The target is a PRC-barrel domain-containing protein. Its site combines a proline-rich loop, strands bearing several arginines, and a short helix.

Target sequence: MPIGVSVSSPPHPGFGTRVRDRRDGRIGTIAGQLVEHDSESGRLLRRRVFVRPLGGGLEWEAGPKDLEAA

The binder is an antibody Fv, starting from: VH: QVQLQQSGPRLVRPSQTLSLTCAISGDSDSKGLYSLSWIRQSPSRGLEWLGRTYPHDTGGNKYAVSVESRITVNPDTSRNQFTLQLNSVTPEDTALYYCARRALLAEPGDEVFYWGQGTLVTVSS VL: QSALTQPASVSGSPGQSITISCTGTSSDVENLGFVHWYQQHPDKAPKVLLYEDSGRSSGVSSRFSGSKSGNTASLTISGLQAEDQADYHCQSYDRDTIWVFGGGTKLTVL

In silico complex, binder last:
């Protein structure tokens, strides 16, 4: 765990929605997220979105800007 | 700037269907992922989420248990709109009705929510 | 009933600070996820004041701040002004991403 970063896993408001990863065209459903904050200030640093392949298998991680509606 | 404009009747008779439309303008991201909701408000019940849909058929609709047997929310992506239909209304459905859009893939600093101005609907004979 | 509990009313004098609480009260809201706060003046639509516990929406004064601890979120307004007189609503999500609202708090500026 990086020093100075707090990590949480709040429910993703788009859980179960179908998305496409713009980087390579993979399609899946949003399965969850990790949200990172600066430990001192509490400022939101980034969201890590996890996507589940439609047929099952290993989830992959994407940033919010990597994903689009499918 | 994204704006939500509502339209629909101000008076509906008991047992009829309440139908409202929400038009979205000012959005340049046609492939963004959003949820589209209807919320109503009355003095006795406060704010009450009714249901949601998605503009690109990317997920299933969900409705509040209190209205799920009577409600339909439909996207009309080609017109950048979505609608509410609430069947078999009674005077207890009298309320201010709002539409709202929530971004599902926002980055830090992005605006997440947009609300319409509201439509007061009276259900009375 | 509401899955989120707010006090029905709060009052304060100009210049004071006040706090409005929002507490998850059902098994479906066992651990409060992100909380959003809305300000609503008479005859107006709710306006998003704070999002995701503490983020201020564009144009919102730094007099408005938010925090969350355990199953309770708080909205604090410092330097209270007459125009802050309004209804304040908290909103969060149950485990199925369904929106849940608090019952609302009427703030009176004396």
């Amino acid at each position: 765990m990086p020093i100075g970063v707090s990590v949480s896993s709040p429910p993703h408001p788009g859980f179960g929605t179908r998305v496409r990863d713009r980087r390579d065209g993979r399609i899946g459903t949003i399965a969850g997220q990790l949200v990172e904050h600066d430990s001192e200030s509490g400022r939101l640093l980034r969201r890590r979105v996890f996507v589940r392949p439609l047929g099952g298998g290993l989830e992959w991680e994407a940033g919010p800007k990597d994903l689009e509606a499918a | 700037q994204v704006q939500l404009q509502q339209s629909g009747p101000r008076l509906v008779r008991p047992s009829q269907t309440l139908s409202l439309t929400c038009a979205i303008s000012g959005d340049s991201d046609s492939k963004g992922l959003y949820s589209l909701s209807w919320i109503r408000q009355s003095p006795s019940r406060g704010l009450e989420w009714l249901g949601r849909t998605y503009p690109h058929d990317t997920g299933g609709n969900k409705y509040a248990v209190s209205v799920e047997s009577r409600i339909t929310v439909n996207p009309d992506t080609s017109r950048n709109q979505f609608t509410l239909q609430l069947n078999s209304v009674t005077p207890e459905d009298t309320a201010l009705y709002y539409c709202a859009r929530r971004a599902l893939l926002a980055e830090p600093g992005d605006e997440v929510f947009y609300w319409g101005q509201g439509t007061l609907v009276t259900v009375s004979s | 009933q509401s899955a989120l509990t707010q006090p029905a009313s709060v009052s304060g004098s100009p210049g004071q600070s006040i706090t409005i609480s929002c507490t998850g009260t059902s098994s479906d809201v066992e651990n409060l996820g992100f909380v959003h706060w809305y300000q609503q003046h008479p005859d107006k639509a709710p306006k998003v004041l704070l999002y995701e516990d503490s983020g201020r929406s564009s144009g919102v004064s730094s007099r408005f701040s938010g925090s969350k601890s355990g199953n309770t979120a708080s909205l604090t307004i410092s330097g209270l002004q007459a125009e802050d007189q309004a209804d304040y609503h908290c909103q969060s999500y149950d485990r199925d991403t369904i929106w849940v609202f608090g019952g609302g708090t009427k703030l009176t500026v004396l």

Binder residues are marked HC (heavy chain) or LC (light chain) and numbered sequentially along each chain; unmarked residues are the target's. All structures and binding effects here come from computation, and only experiments could confirm them.

What happens if we combine HC A106D and LC E52W?

Prediction: The design ranks far worse than the start, which remains the running best. Originally, the HC A106 backbone hydrogen-bonds to R47, and LC E52 forms a salt bridge with that arginine. Tryptophan cannot supply the charge, but the variant cannot be placed reliably, so neither swap can be singled out.

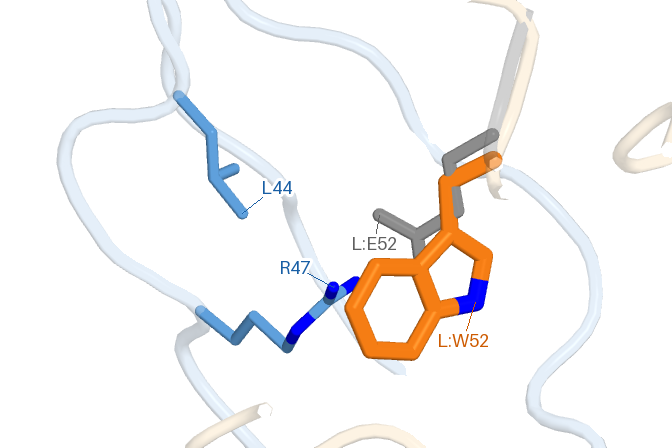
LC E52W overlaid on the earlier pose near target L44 and R47, with the old side chain gray, the new orange and target residues blue. The close-ups each come from a single predicted structure, whose polar contacts are dashed; the text follows the consensus of the predictions, so the two can differ.

What about HC R102S, in CDR-H3?

Prediction: It ranks far better and becomes the running best. Arginine rests against P13, whereas serine makes no lasting contact. HC L33 gains packing against V19, L67 and E68, although CDR-H3 loses hydrogen bonds to H12 and K65. Perhaps a bulky positive residue suits this arginine-rich site poorly.

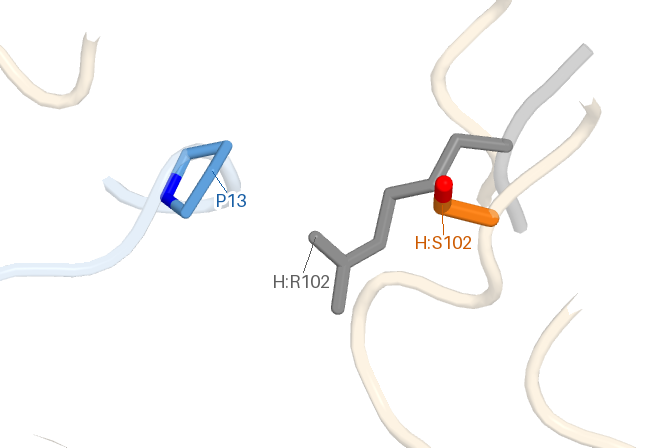
HC R102S beside target P13.

How do HC K31V, HC R52L and HC P108A fare together?

Prediction: They are predicted to weaken binding greatly and are dropped. In the running best, HC K31 pairs with E68 and shares a backbone hydrogen bond with A69, HC R52 touches P13, and HC P108 lies against L44 and L45. Losing lysine's charge or proline's rigidity could matter, but there is no trustworthy pose to check.

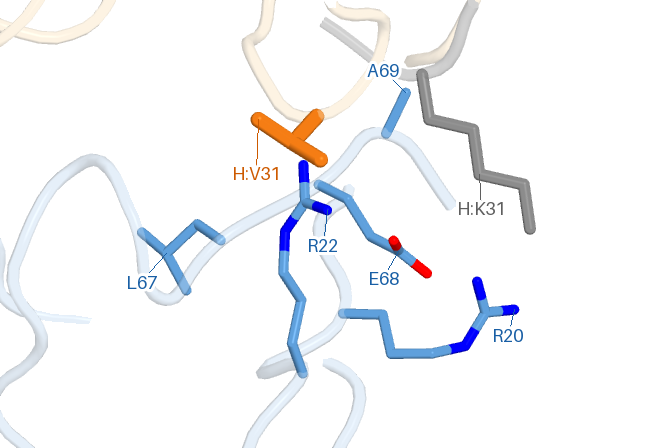
HC K31V overlaid on the earlier pose near target R20, E68 and A69.

Suppose we make HC L104N, HC A106E and LC Y93M?

Prediction: This ranks worse, so the running best stands. The binder shifts: HC 104 leaves H12, P13 and G14 for R47 and P64, while HC 106 trades its backbone bond to R47 for packing on P64 and K65. LC 93 loses P13. A looser hold on the proline-rich loop may be the cost.

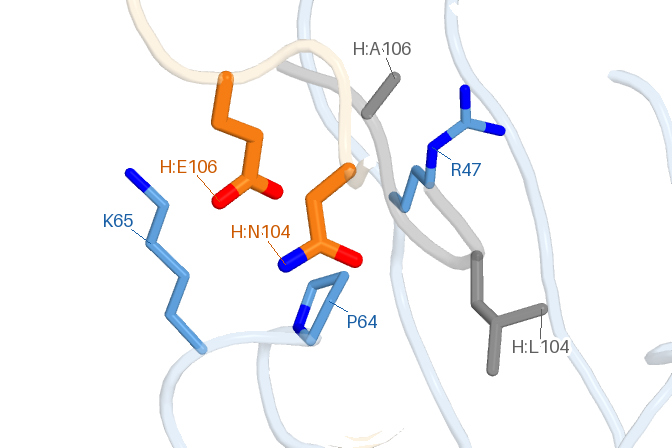
HC L104N and HC A106E near target R47, P64 and K65, with the old binder overlaid on the new pose.

Where do HC S102E, LC G55Q and LC T97L take us?

Prediction: The design ranks better, and all three swaps carry forward. HC E102 packs against P13, as arginine did, but with the opposite charge. Where glycine only grazed G42, LC Q55 hydrogen-bonds to the backbones of G42 and L44. LC L97 keeps P13 and exchanges P11 and H12 for F15, a natural partner for leucine. Any of these could contribute.

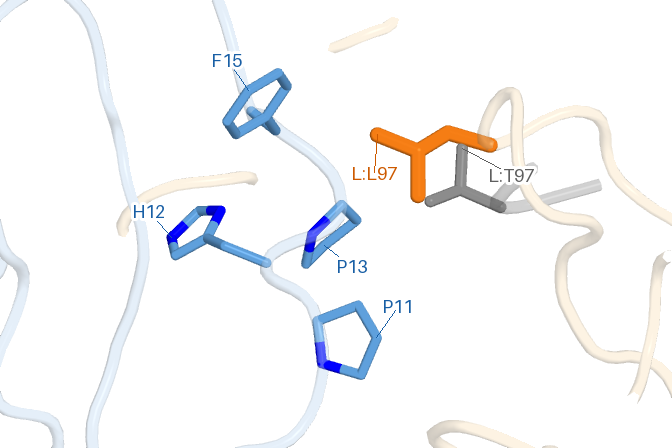
LC T97L among target P11, H12, P13 and F15.

What does LC Q55Y do?

Prediction: It is predicted to weaken binding, so glutamine stays. Tyrosine keeps the L44 contacts and adds a hydrogen bond to H37, but loses the one to G42. Glutamine's flexible amide seems better suited to bridging this loop's backbone.

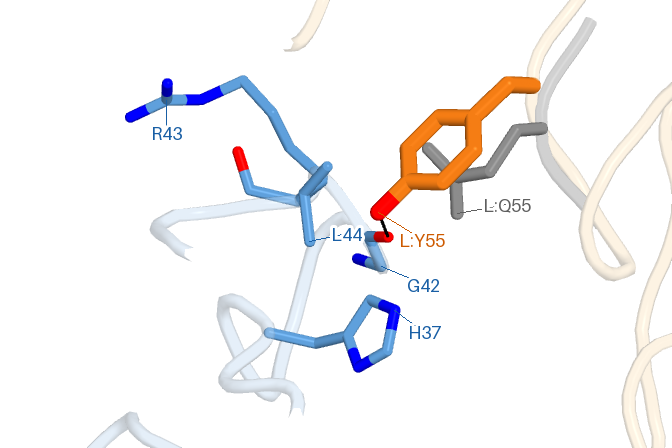
LC Q55Y near target H37, G42, R43 and L44.

Does reversing a charge with LC E30R matter?

Prediction: The ranking hardly moves, and the swap is not kept. Neither side chain holds a target contact, which probably explains the tolerance.

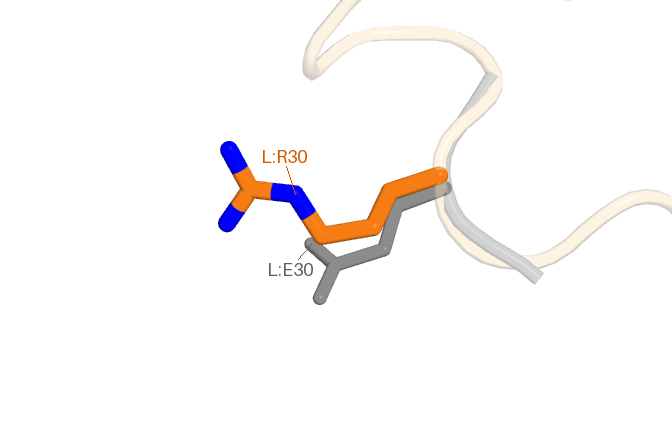
LC E30R, with no target residue near enough to draw.

What follows from HC Y54F, HC L104V and LC G33S?

Prediction: The design ranks far worse and is set aside. HC 54 moves from T17 to P13 and G14. HC V104 loses leucine's P13 packing and backbone bond to H12, and LC 33 gives up a faint touch on P11. Valine may be too short here, though its effect is not isolated.

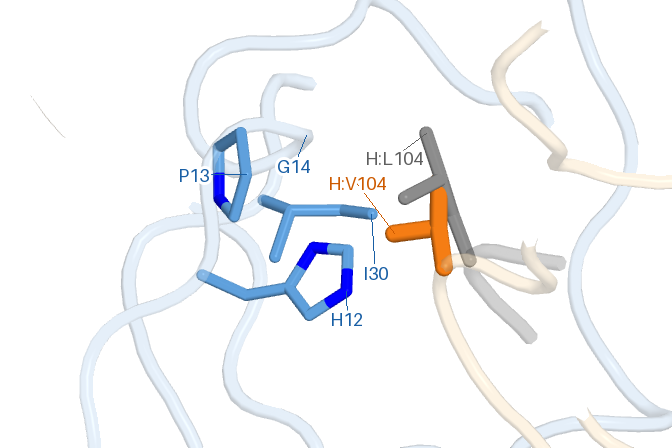
HC L104V near target H12, P13, G14 and I30.

And HC G32S by itself?

Prediction: Binding is predicted to stay about level, and the running best keeps glycine. Either residue merely brushes A69, so the added hydroxyl appears to offer little.

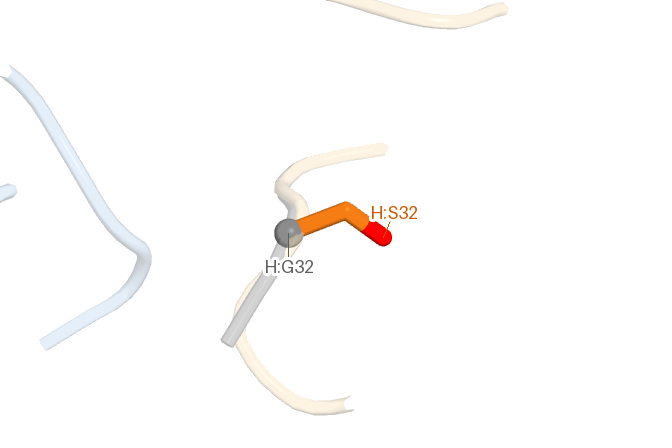
HC G32S, with no target residue in drawing range.

How does the interface respond to HC T58S, HC E102Q and LC Q55N?

Prediction: These swaps rank far worse and are discarded. HC S58 keeps the backbone bond to R18 but, lacking threonine's methyl, no longer packs against A69 and A70. Neutral HC Q102 only skims H12 and P13, and the shorter LC N55 bonds to L44 but not G42. Individually modest changes may add up.

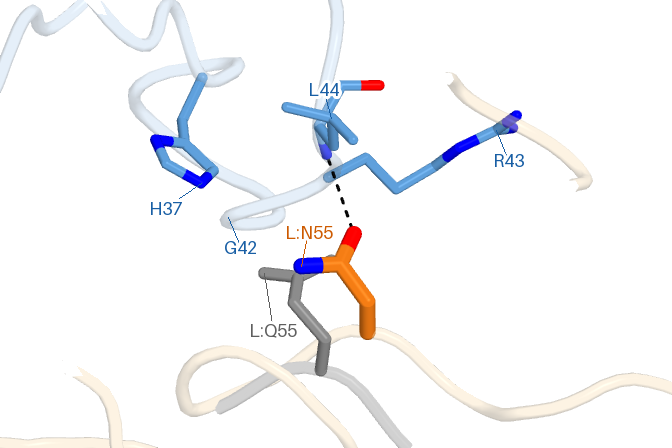
LC Q55N beside target H37, G42, R43 and L44.

What if HC T58S and HC E102Q come with HC Y54F instead?

Prediction: Again, much weaker binding is expected, and nothing carries forward. HC F54 nearly loses T17, HC S58 loses A70, and HC Q102 lets go of P13. Since LC Q55 is retained, suspicion falls on the two shared swaps, although removing tyrosine's hydroxyl may also hurt.

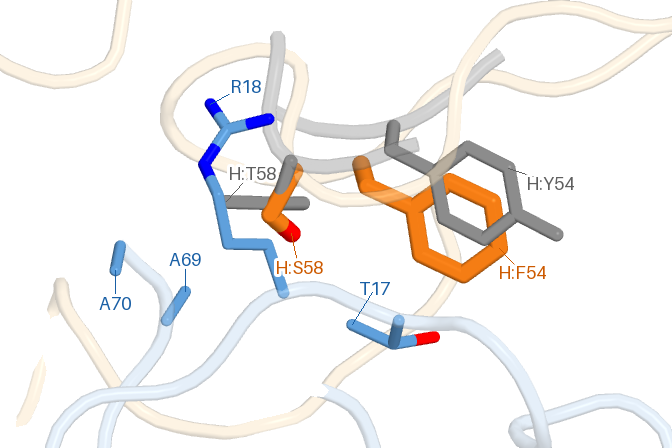
HC T58S and HC Y54F near target T17, R18, A69 and A70.

What is the effect of HC D29N?

Prediction: It ranks about the same, and aspartate stays. The neutral amide loses a salt bridge with R22, suggesting that this charge pair adds little, as often happens when water competes for both partners.

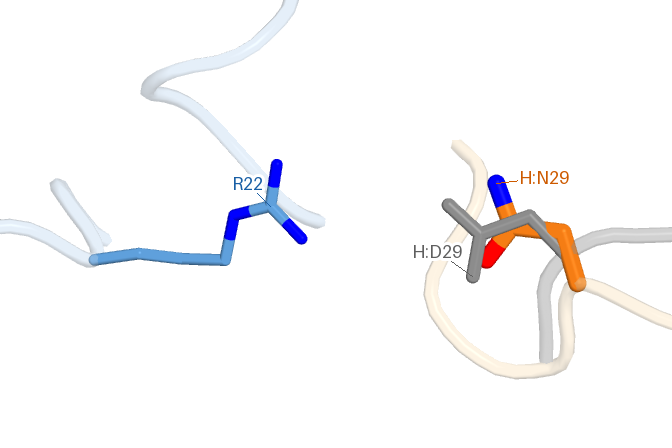
HC D29N beside target R22.

How about enlarging CDR-H3 side chains with HC L104F and HC A106L?

Prediction: The pair ranks far worse and is not adopted. HC F104 still covers H12, P13 and G14 but lacks the backbone bond to H12, while HC L106 retains the bond to R47. HC E102 also loses P13. The extra bulk may disturb how the loop sits.

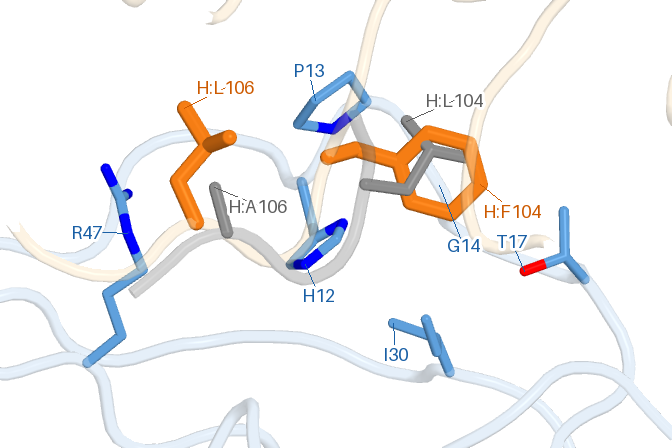
HC L104F and HC A106L near target H12, P13, G14 and R47.

What would you expect from HC K31Y with HC G32R?

Prediction: The result is roughly a tie, leaving the running best unchanged. HC Y31 leans on R22 in place of lysine's contacts with E68 and A69, and HC R32 finds no stable partner. HC T58 loses its bond to R18, but new HC Y54 contacts with P13 and G14 may compensate.

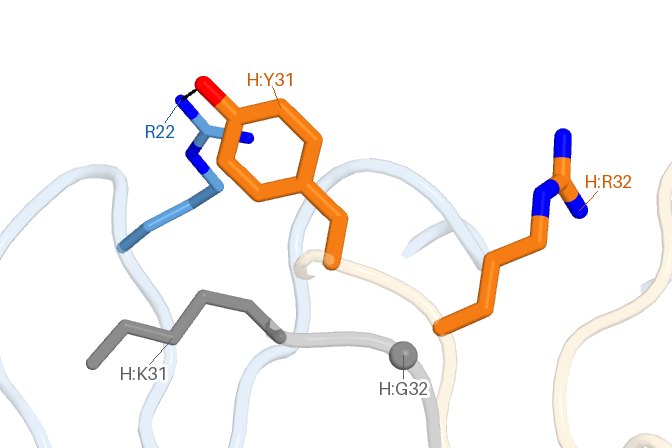
HC K31Y and HC G32R near target R22, with the old binder overlaid on the new pose.

How do HC D57A and LC L97F compare with the running best?

Prediction: They are predicted to weaken binding sharply, and both are left behind. HC 57 and HC T58 lose their backbone bonds to R18, and HC Y54 leaves T17. LC F97 contacts P11, H12 and P13 but misses F15. Aspartate may help hold CDR-H2 beside the positive R18, though the phenylalanine could share the blame.

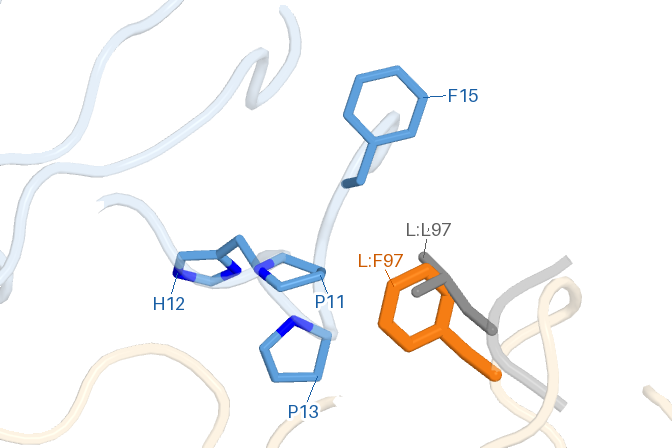
LC L97F among target P11, H12, P13 and F15.

What happens when HC G32S is paired with HC A103D?

Prediction: The pair is predicted to strengthen binding and becomes the running best. HC S32 still only grazes A69, and HC 103 has no persistent target contact before or after. Elsewhere, HC K31 regains its salt bridge with E68 and HC H56 meets A69, while HC T58 loses R18 and A70. Because HC G32S alone changes little, HC A103D is the likely source, possibly in concert with it. Direct contacts do not explain why; added negative charge may suit the basic site.

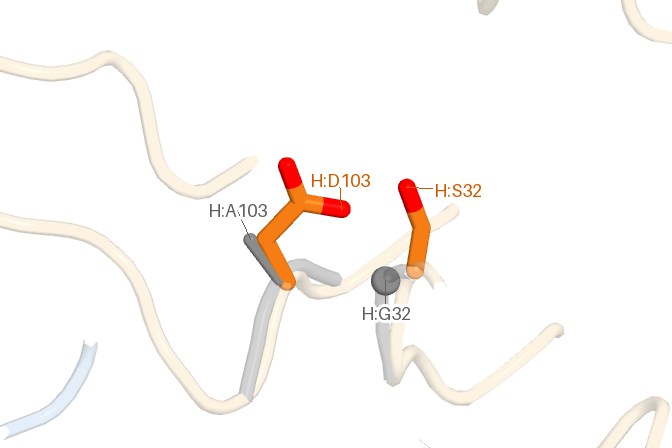
HC G32S and HC A103D, with no target residue close enough to show.

That design is the overall best, ranking far better than the start with a confidently modelled interface. It carries HC G32S, HC R102E, HC A103D, LC G55Q and LC T97L.

Its sequence: VH: QVQLQQSGPRLVRPSQTLSLTCAISGDSDSKSLYSLSWIRQSPSRGLEWLGRTYPHDTGGNKYAVSVESRITVNPDTSRNQFTLQLNSVTPEDTALYYCAREDLLAEPGDEVFYWGQGTLVTVSS VL: QSALTQPASVSGSPGQSITISCTGTSSDVENLGFVHWYQQHPDKAPKVLLYEDSQRSSGVSSRFSGSKSGNTASLTISGLQAEDQADYHCQSYDRDLIWVFGGGTKLTVL

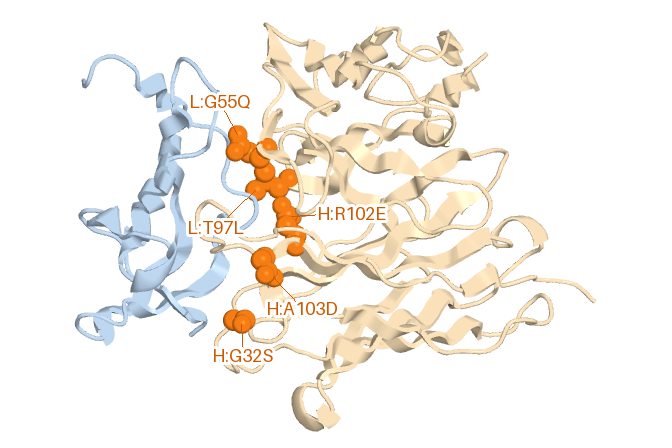
The whole final complex, with the target pale blue, the binder pale orange and side chains that differ from the start as orange spheres.

So what does this target want from a binder? At the proline-rich loop, the predictions favor leucines at HC 104 and LC 97, tyrosine at LC 93, and glutamate rather than arginine at HC 102, with aspartate next door at HC 103. At R47 they favor a small HC A106 and an acidic LC E52, and along the G42 to L44 backbone, the amide of LC Q55. HC L105, HC E107 and HC P108 extend the modelled interface over P64, K65 and L44, while CDR-H2 fares best with HC Y54, HC D57 and HC T58 intact.

Many of these preferences rest on grouped swaps, so they are less certain individually. LC 30, HC 29 and HC 32 tolerate the changes tried. The predictions argue against resizing HC 104 or HC 106, putting tyrosine or asparagine at LC 55, and removing the acids at HC 57, HC 102 or LC 52.